Side-chain replacements in a minibinder against a polymerase beta nucleotidyltransferase domain protein

The target is a polymerase beta nucleotidyltransferase domain-containing protein from the Patescibacteria group.

Target sequence: MKKISKAKIKEIAEKYDINTVYLFGSQAIGDIHENSDYDFAAQFSENIKENKYFDLKLKIMSDIMRLVKSDKVDLVILNEQKSPLALKYRIIKDGKVLFVDDDIKRSRMETRIMSFYFDRQAHLQSLGLASV

Starting binder sequence: MNKKNKKLLKKKKKAFKKIKKLAKKSSNPEMKEFVGEALEFFAKQLKEVKKIKKISEEDMEELLKDQLAFLESIERVVKKNI

Predicted structure:
């Protein structure tokens, strides 16, 4: 079982102006298998424009692949509106924070994701509850 | 804490208490589970914010506004399903 260096994660985060890095999925719950995916999530600083996300994501994934010595790396960008909301909620609920620069910015983003998630869940439930 | 943030904090505390009281009165177990999960995660977030050593008045204001928006969203669910 490979340990992920928080010092190396901090270097990557500072290089790409990442505010928060999460580990989630099987690696966050104590990976038992060497072939398991490495699931990371990132919150970019608000200074990073959305049109930079794709290129930065590729570069960050490449640096993480080198760090963990595996090409089975996924990266979710929490800033992206198109990312699945249920996945974002699961990341902030159960994920392990490997690095955070500004705890206030992390807390605000997590609060907004939480608000969107439960608002959507309420909408889905009201459709079901309307049949009662 | 400045006067604006003290007012926002008061509103947050009132909204939280109101949601808990309304959810307790509901006989709908699905709504109770929904609100319970939302408030449990909210309480976790409050604990994490409490650990932050330095919060500017501007950052506190924006955080309190985000928290109130969340609580207002949950309150709408509870009121619709009383």

Every structure and effect described here is a computational prediction, unconfirmed by experiment.

If the binder is given Q to M at position 45 and F to N at position 70, it is predicted to bind worse. In the parent sequence, Q45 on helix 2 hydrogen-bonds to target E110, and F70 on helix 3 lies against target M114, S115 and F118. Methionine cannot donate that bond, and asparagine offers little nonpolar surface. Either loss could matter, but the mutant has no reliable pose to inspect.

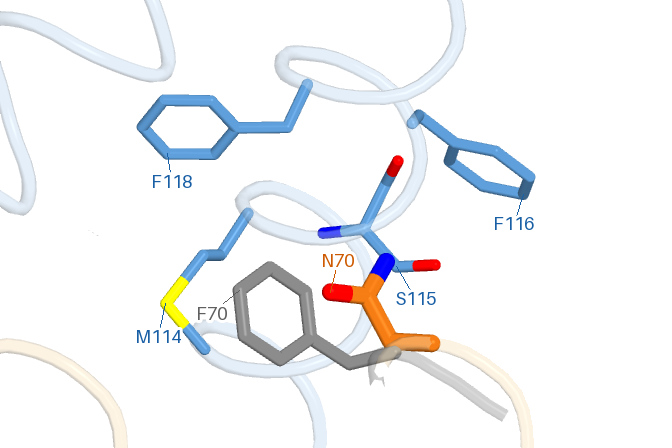
F to N at position 70, overlaid on the parent's pose near target M114, S115 and F118, with the old side chain gray, the new one orange and the target blue. Each close-up shows one of several predicted models, with close polar atoms joined by dashes; the description keeps to bonds found in a majority of the models.

With E to A at position 30 and I to R at position 74, the predicted effect on binding is unfavorable. Binder E30 only grazes target Q125, while I74 rests on target F118. The mutant's placement is uncertain, but a charged arginine plausibly suits that nonpolar contact poorly.

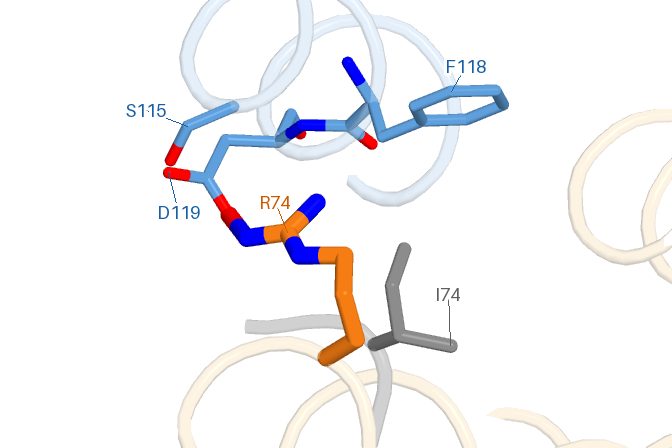
I to R at position 74, with target S115, F118 and D119.

For the mutant with A to V at position 38 and L to W at position 63, the modelled interface binds far worse. Binder A38 sits against target F118, and L63 against target S107 and R108. Both replacements add bulk, so crowding may explain why no convincing complex emerges.

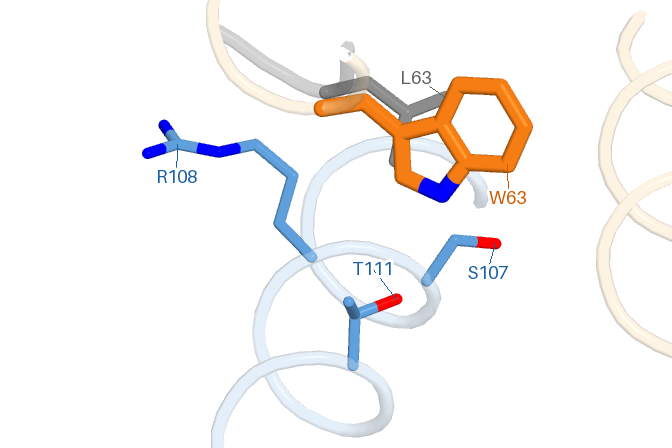
L to W at position 63, overlaid on the parent's pose near target S107, R108 and T111.

Combining E to K at position 33 with E to D at position 62 appears beneficial to predicted binding. Binder position 33 has no lasting target contact either way, and the shorter D62 keeps the salt bridge to target R108. Elsewhere, binder F34 trades target A122 for V132, N81 gains a hydrogen bond to target Q125, and E37 and F41 lose some packing. The local contacts do not explain the gain, but both replacements enter the parent sequence.

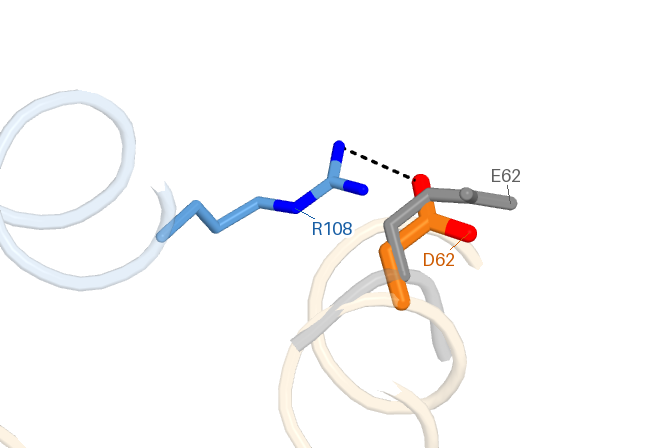
E to D at position 62, with target R108.

The mutant with I to K at position 52 is expected to bind less strongly. In the binder's loop, I52 covers target D103 and I104. Lysine forms a salt bridge with D103 but leaves I104, and binder R76 loses its bridge to target D119. An exposed charge pair seems a poor exchange for nonpolar packing here.

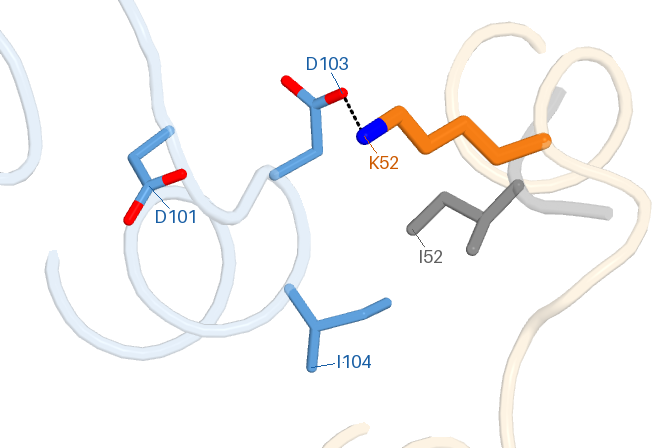
I to K at position 52, with target D103 and I104.

Given E to W at position 48 and L to I at position 63, the binder is predicted to bind far worse. Binder E48 pairs with target R106 but lies near the like charge of target E110, while L63 now only brushes target S107 and R108. A bulky ring or an extra branch near the backbone could disturb the fit, though no dependable pose shows how.

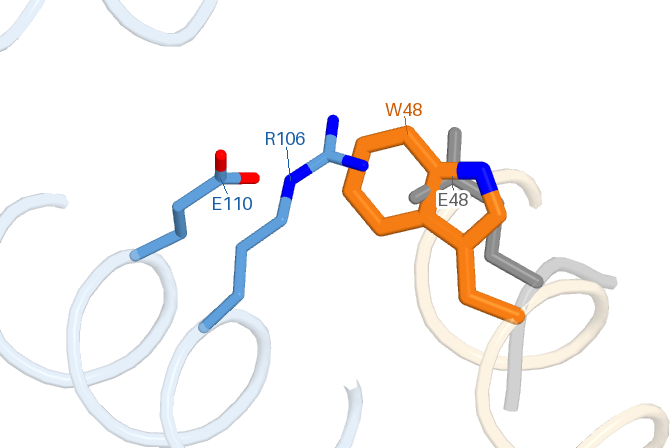
E to W at position 48, with target R106 and E110.

For L to A at position 63 with F to L at position 70, the computed effect is unfavorable. Binder A63 retains only a faint contact with target R108. L70 still meets target M114 and S115 and adds T111, but no longer reaches F118. Shrinking both side chains may leave helix 3 too loosely packed.

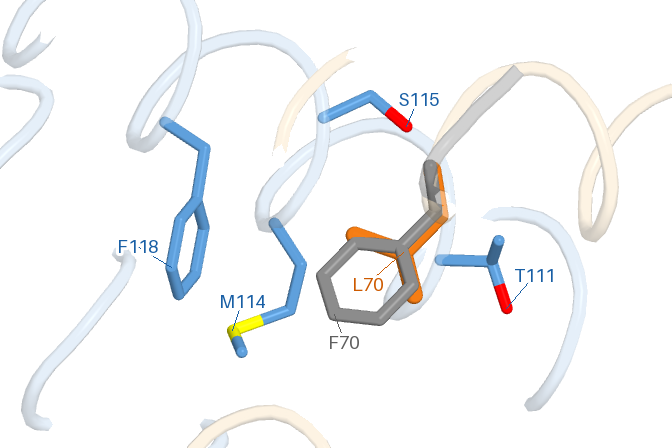
F to L at position 70, with target T111, M114, S115 and F118.

With A to I at position 38 and D to W at position 66, the interface is predicted to bind far worse, and its pose is unresolved. Binder D66 bridges target R108 and R112, which neutral tryptophan cannot do. Isoleucine also enlarges the side chain facing target F118. Both mutants that enlarge position 38 fare badly, although each carries a second suspect.

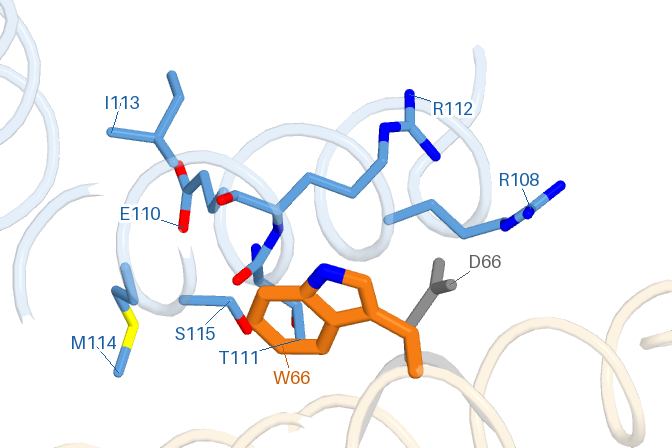
D to W at position 66, overlaid on the parent's pose near target R108, T111 and R112.

E to I at position 48 appears highly beneficial in the prediction. The binder gives up its salt bridge to target R106, and isoleucine instead lies against target D103 and R106. The like-charge pairing with target E110 disappears, and binder K44 now bridges to E110, though it also nears R106. Relief of repulsion and packing on the carbon portions of charged side chains probably both help. I48 joins the parent sequence.

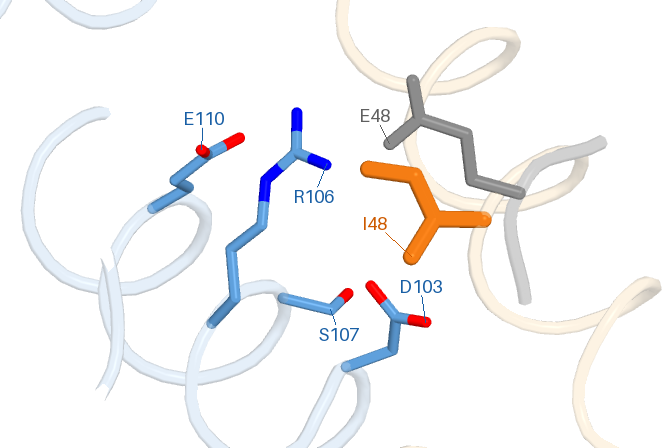
E to I at position 48, with target D103, R106 and E110.

The mutant with F to L at position 70 alone is expected to bind about as strongly as the parent sequence. Leucine keeps target T111, M114 and S115, and its backbone hydrogen-bonds to S115. It loses target F118, which binder S73 now touches. The ring seems dispensable in this setting, but F70 stays.

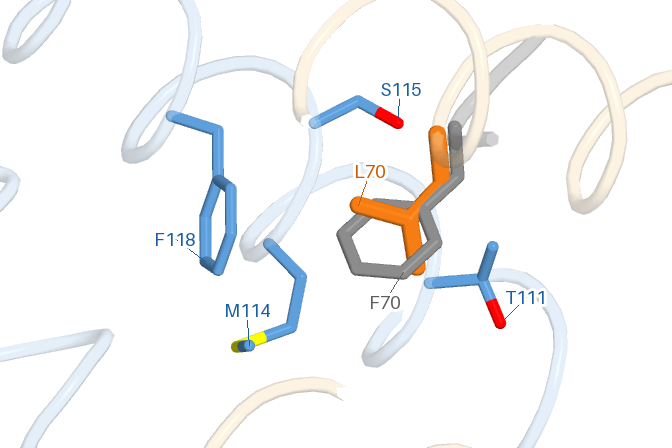
F to L at position 70, with target T111, M114, S115 and F118.

If the binder receives I to L at both positions 48 and 52, it is expected to bind worse. L48 still meets target D103 and R106, but L52 keeps only target I104, and binder K44 loses its bridge to target E110. Leucine differs from isoleucine only in branching, so shape seems to matter at one or both sites.

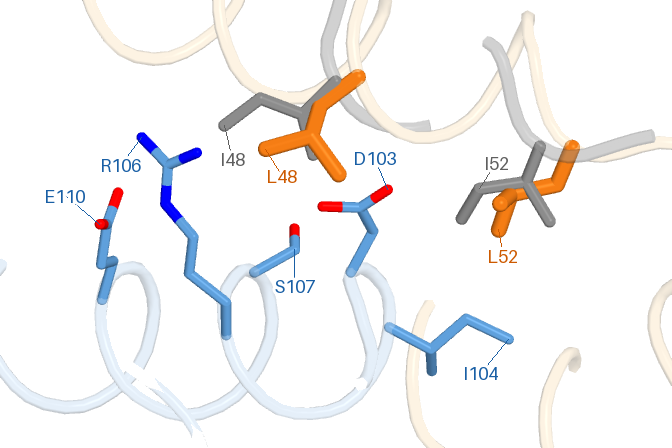
I to L at positions 48 and 52, with target D103, I104 and R106.

For A to G at position 38, the predicted effect is favorable. Alanine presses on target F118, whereas glycine scarcely meets it. Binder E30 gains a hydrogen bond to target S131, F34 reaches target Y117, and E37 settles against target K93, although the K44 bridge to target E110 and the S73 bond to target D119 disappear. Glycine usually costs helix stability, but removing the methyl group may let helix 2 seat better around F118. G38 is carried forward.

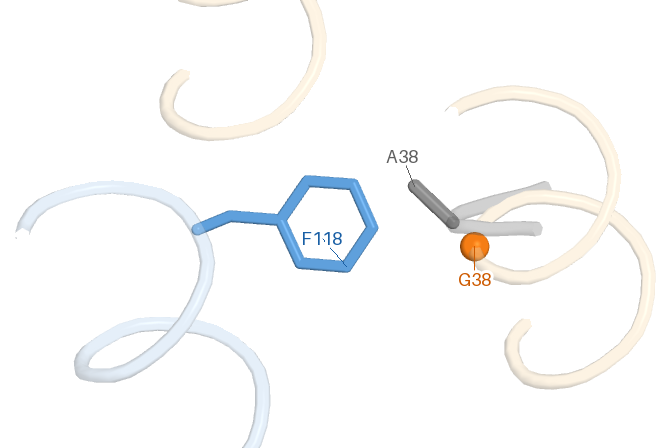
A to G at position 38, with target F118.

With L to A at position 63 and K to L at position 80, the modelled interface binds about the same. Binder L63 now contacts target I104 and R108, and alanine gives up nearly all of that. L80 packs against target A122 and Q125, which lysine only skims. The changes may offset each other or both be minor, and neither is kept.

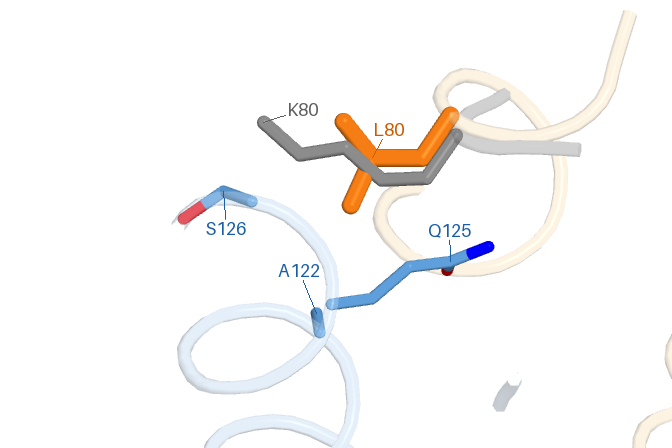
K to L at position 80, with target A122, Q125 and S126.

M to K at position 60 appears inconsequential for predicted binding. Neither side chain at this helix 3 position engages the target consistently, so the new charge has no evident partner. M60 remains.

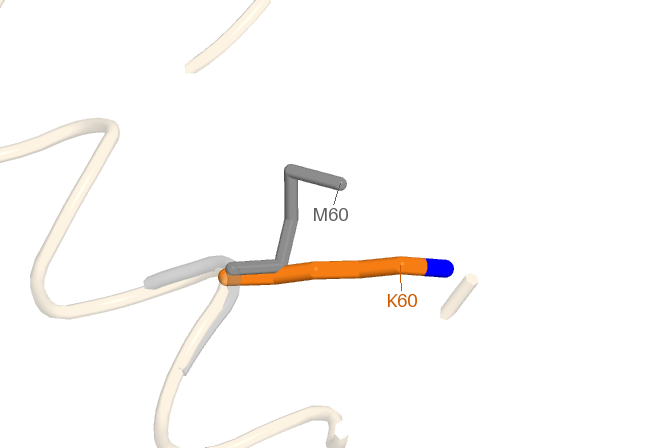
M to K at position 60, with no target residue close enough to draw.

The mutant with K to F at position 18 is predicted to bind about as strongly. This residue lies on binder helix 1, out of steady contact with the target, so the ring adds no interface. Binder F41 loses target T111 at little apparent cost, and K18 stays.

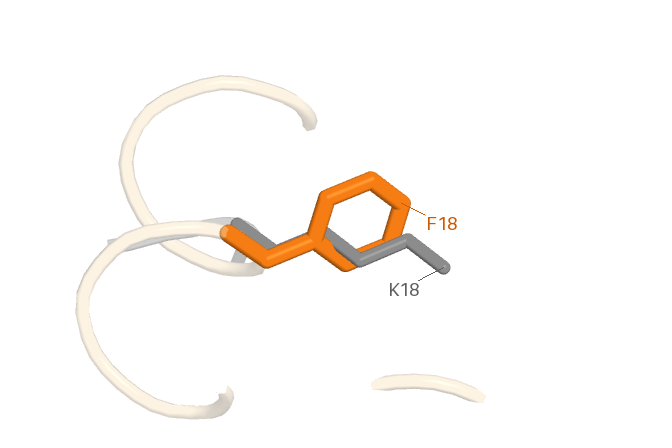
K to F at position 18, with no target residue near enough to show.

Given S to N at position 73 and K to L at position 80, the binder is expected to bind much as before. Binder S73 simply rests on target S115, whereas asparagine hydrogen-bonds to it and touches target F118 and D119. L80 meets target A122 and S126. However, binder E30, F34 and F41 lose contacts with target S131, V132 and T111, respectively, so gains on helix 3 may be cancelled on helix 2. Neither replacement is retained.

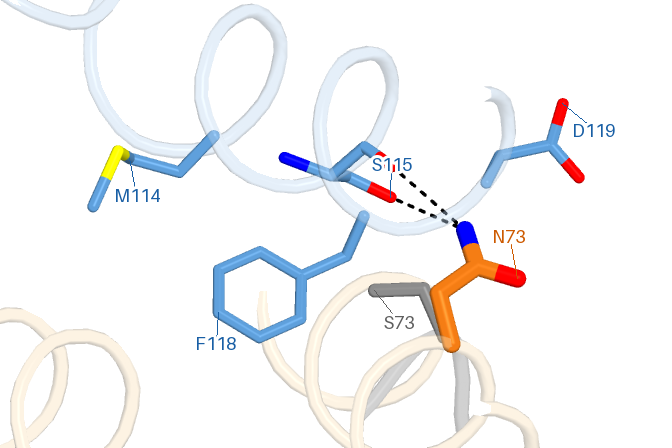
S to N at position 73, with target S115, F118 and D119.

The best design carries E to K at position 33, A to G at position 38, E to I at position 48 and E to D at position 62. It is confidently placed on the target and predicted to bind far better than the starting binder.

Final binder sequence: MNKKNKKLLKKKKKAFKKIKKLAKKSSNPEMKKFVGEGLEFFAKQLKIVKKIKKISEEDMEDLLKDQLAFLESIERVVKKNI

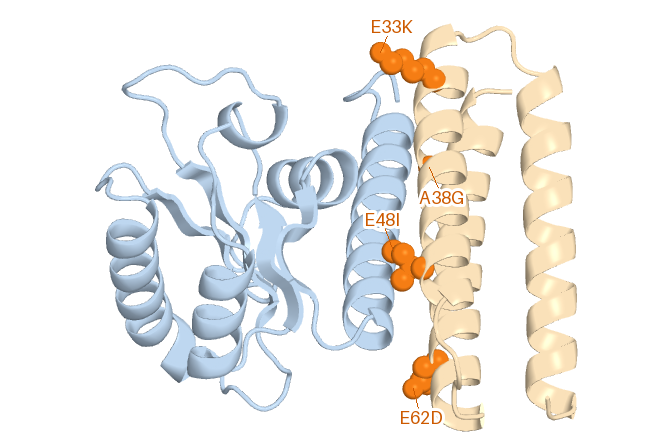
The final complex, with the target pale blue, the binder pale orange and side chains that differ from the start as orange spheres.

The predictions favor a nonpolar core on binder helices 2 and 3. F34, F70, I74 and V77 surround target F118, while F41 and F70 cover target T111 and M114. Position 38 does best as glycine, and position 70 can accept leucine. Isoleucines at positions 48 and 52 suit the patch around target D103 and I104, supported by binder I55 and L63.

Around this core, the favored design keeps acids at positions 62 and 66 for target R108 and R112, and R76 for target D119. Binder E30, E37, Q45 and N81 supply hydrogen bonds. The predictions argue against glutamate at position 48, lysine at 52, and leucine at both together. More tentatively, since these come from paired replacements, they discourage added bulk at 38, tryptophan at 48, 63 or 66, and polar side chains at 70 or 74.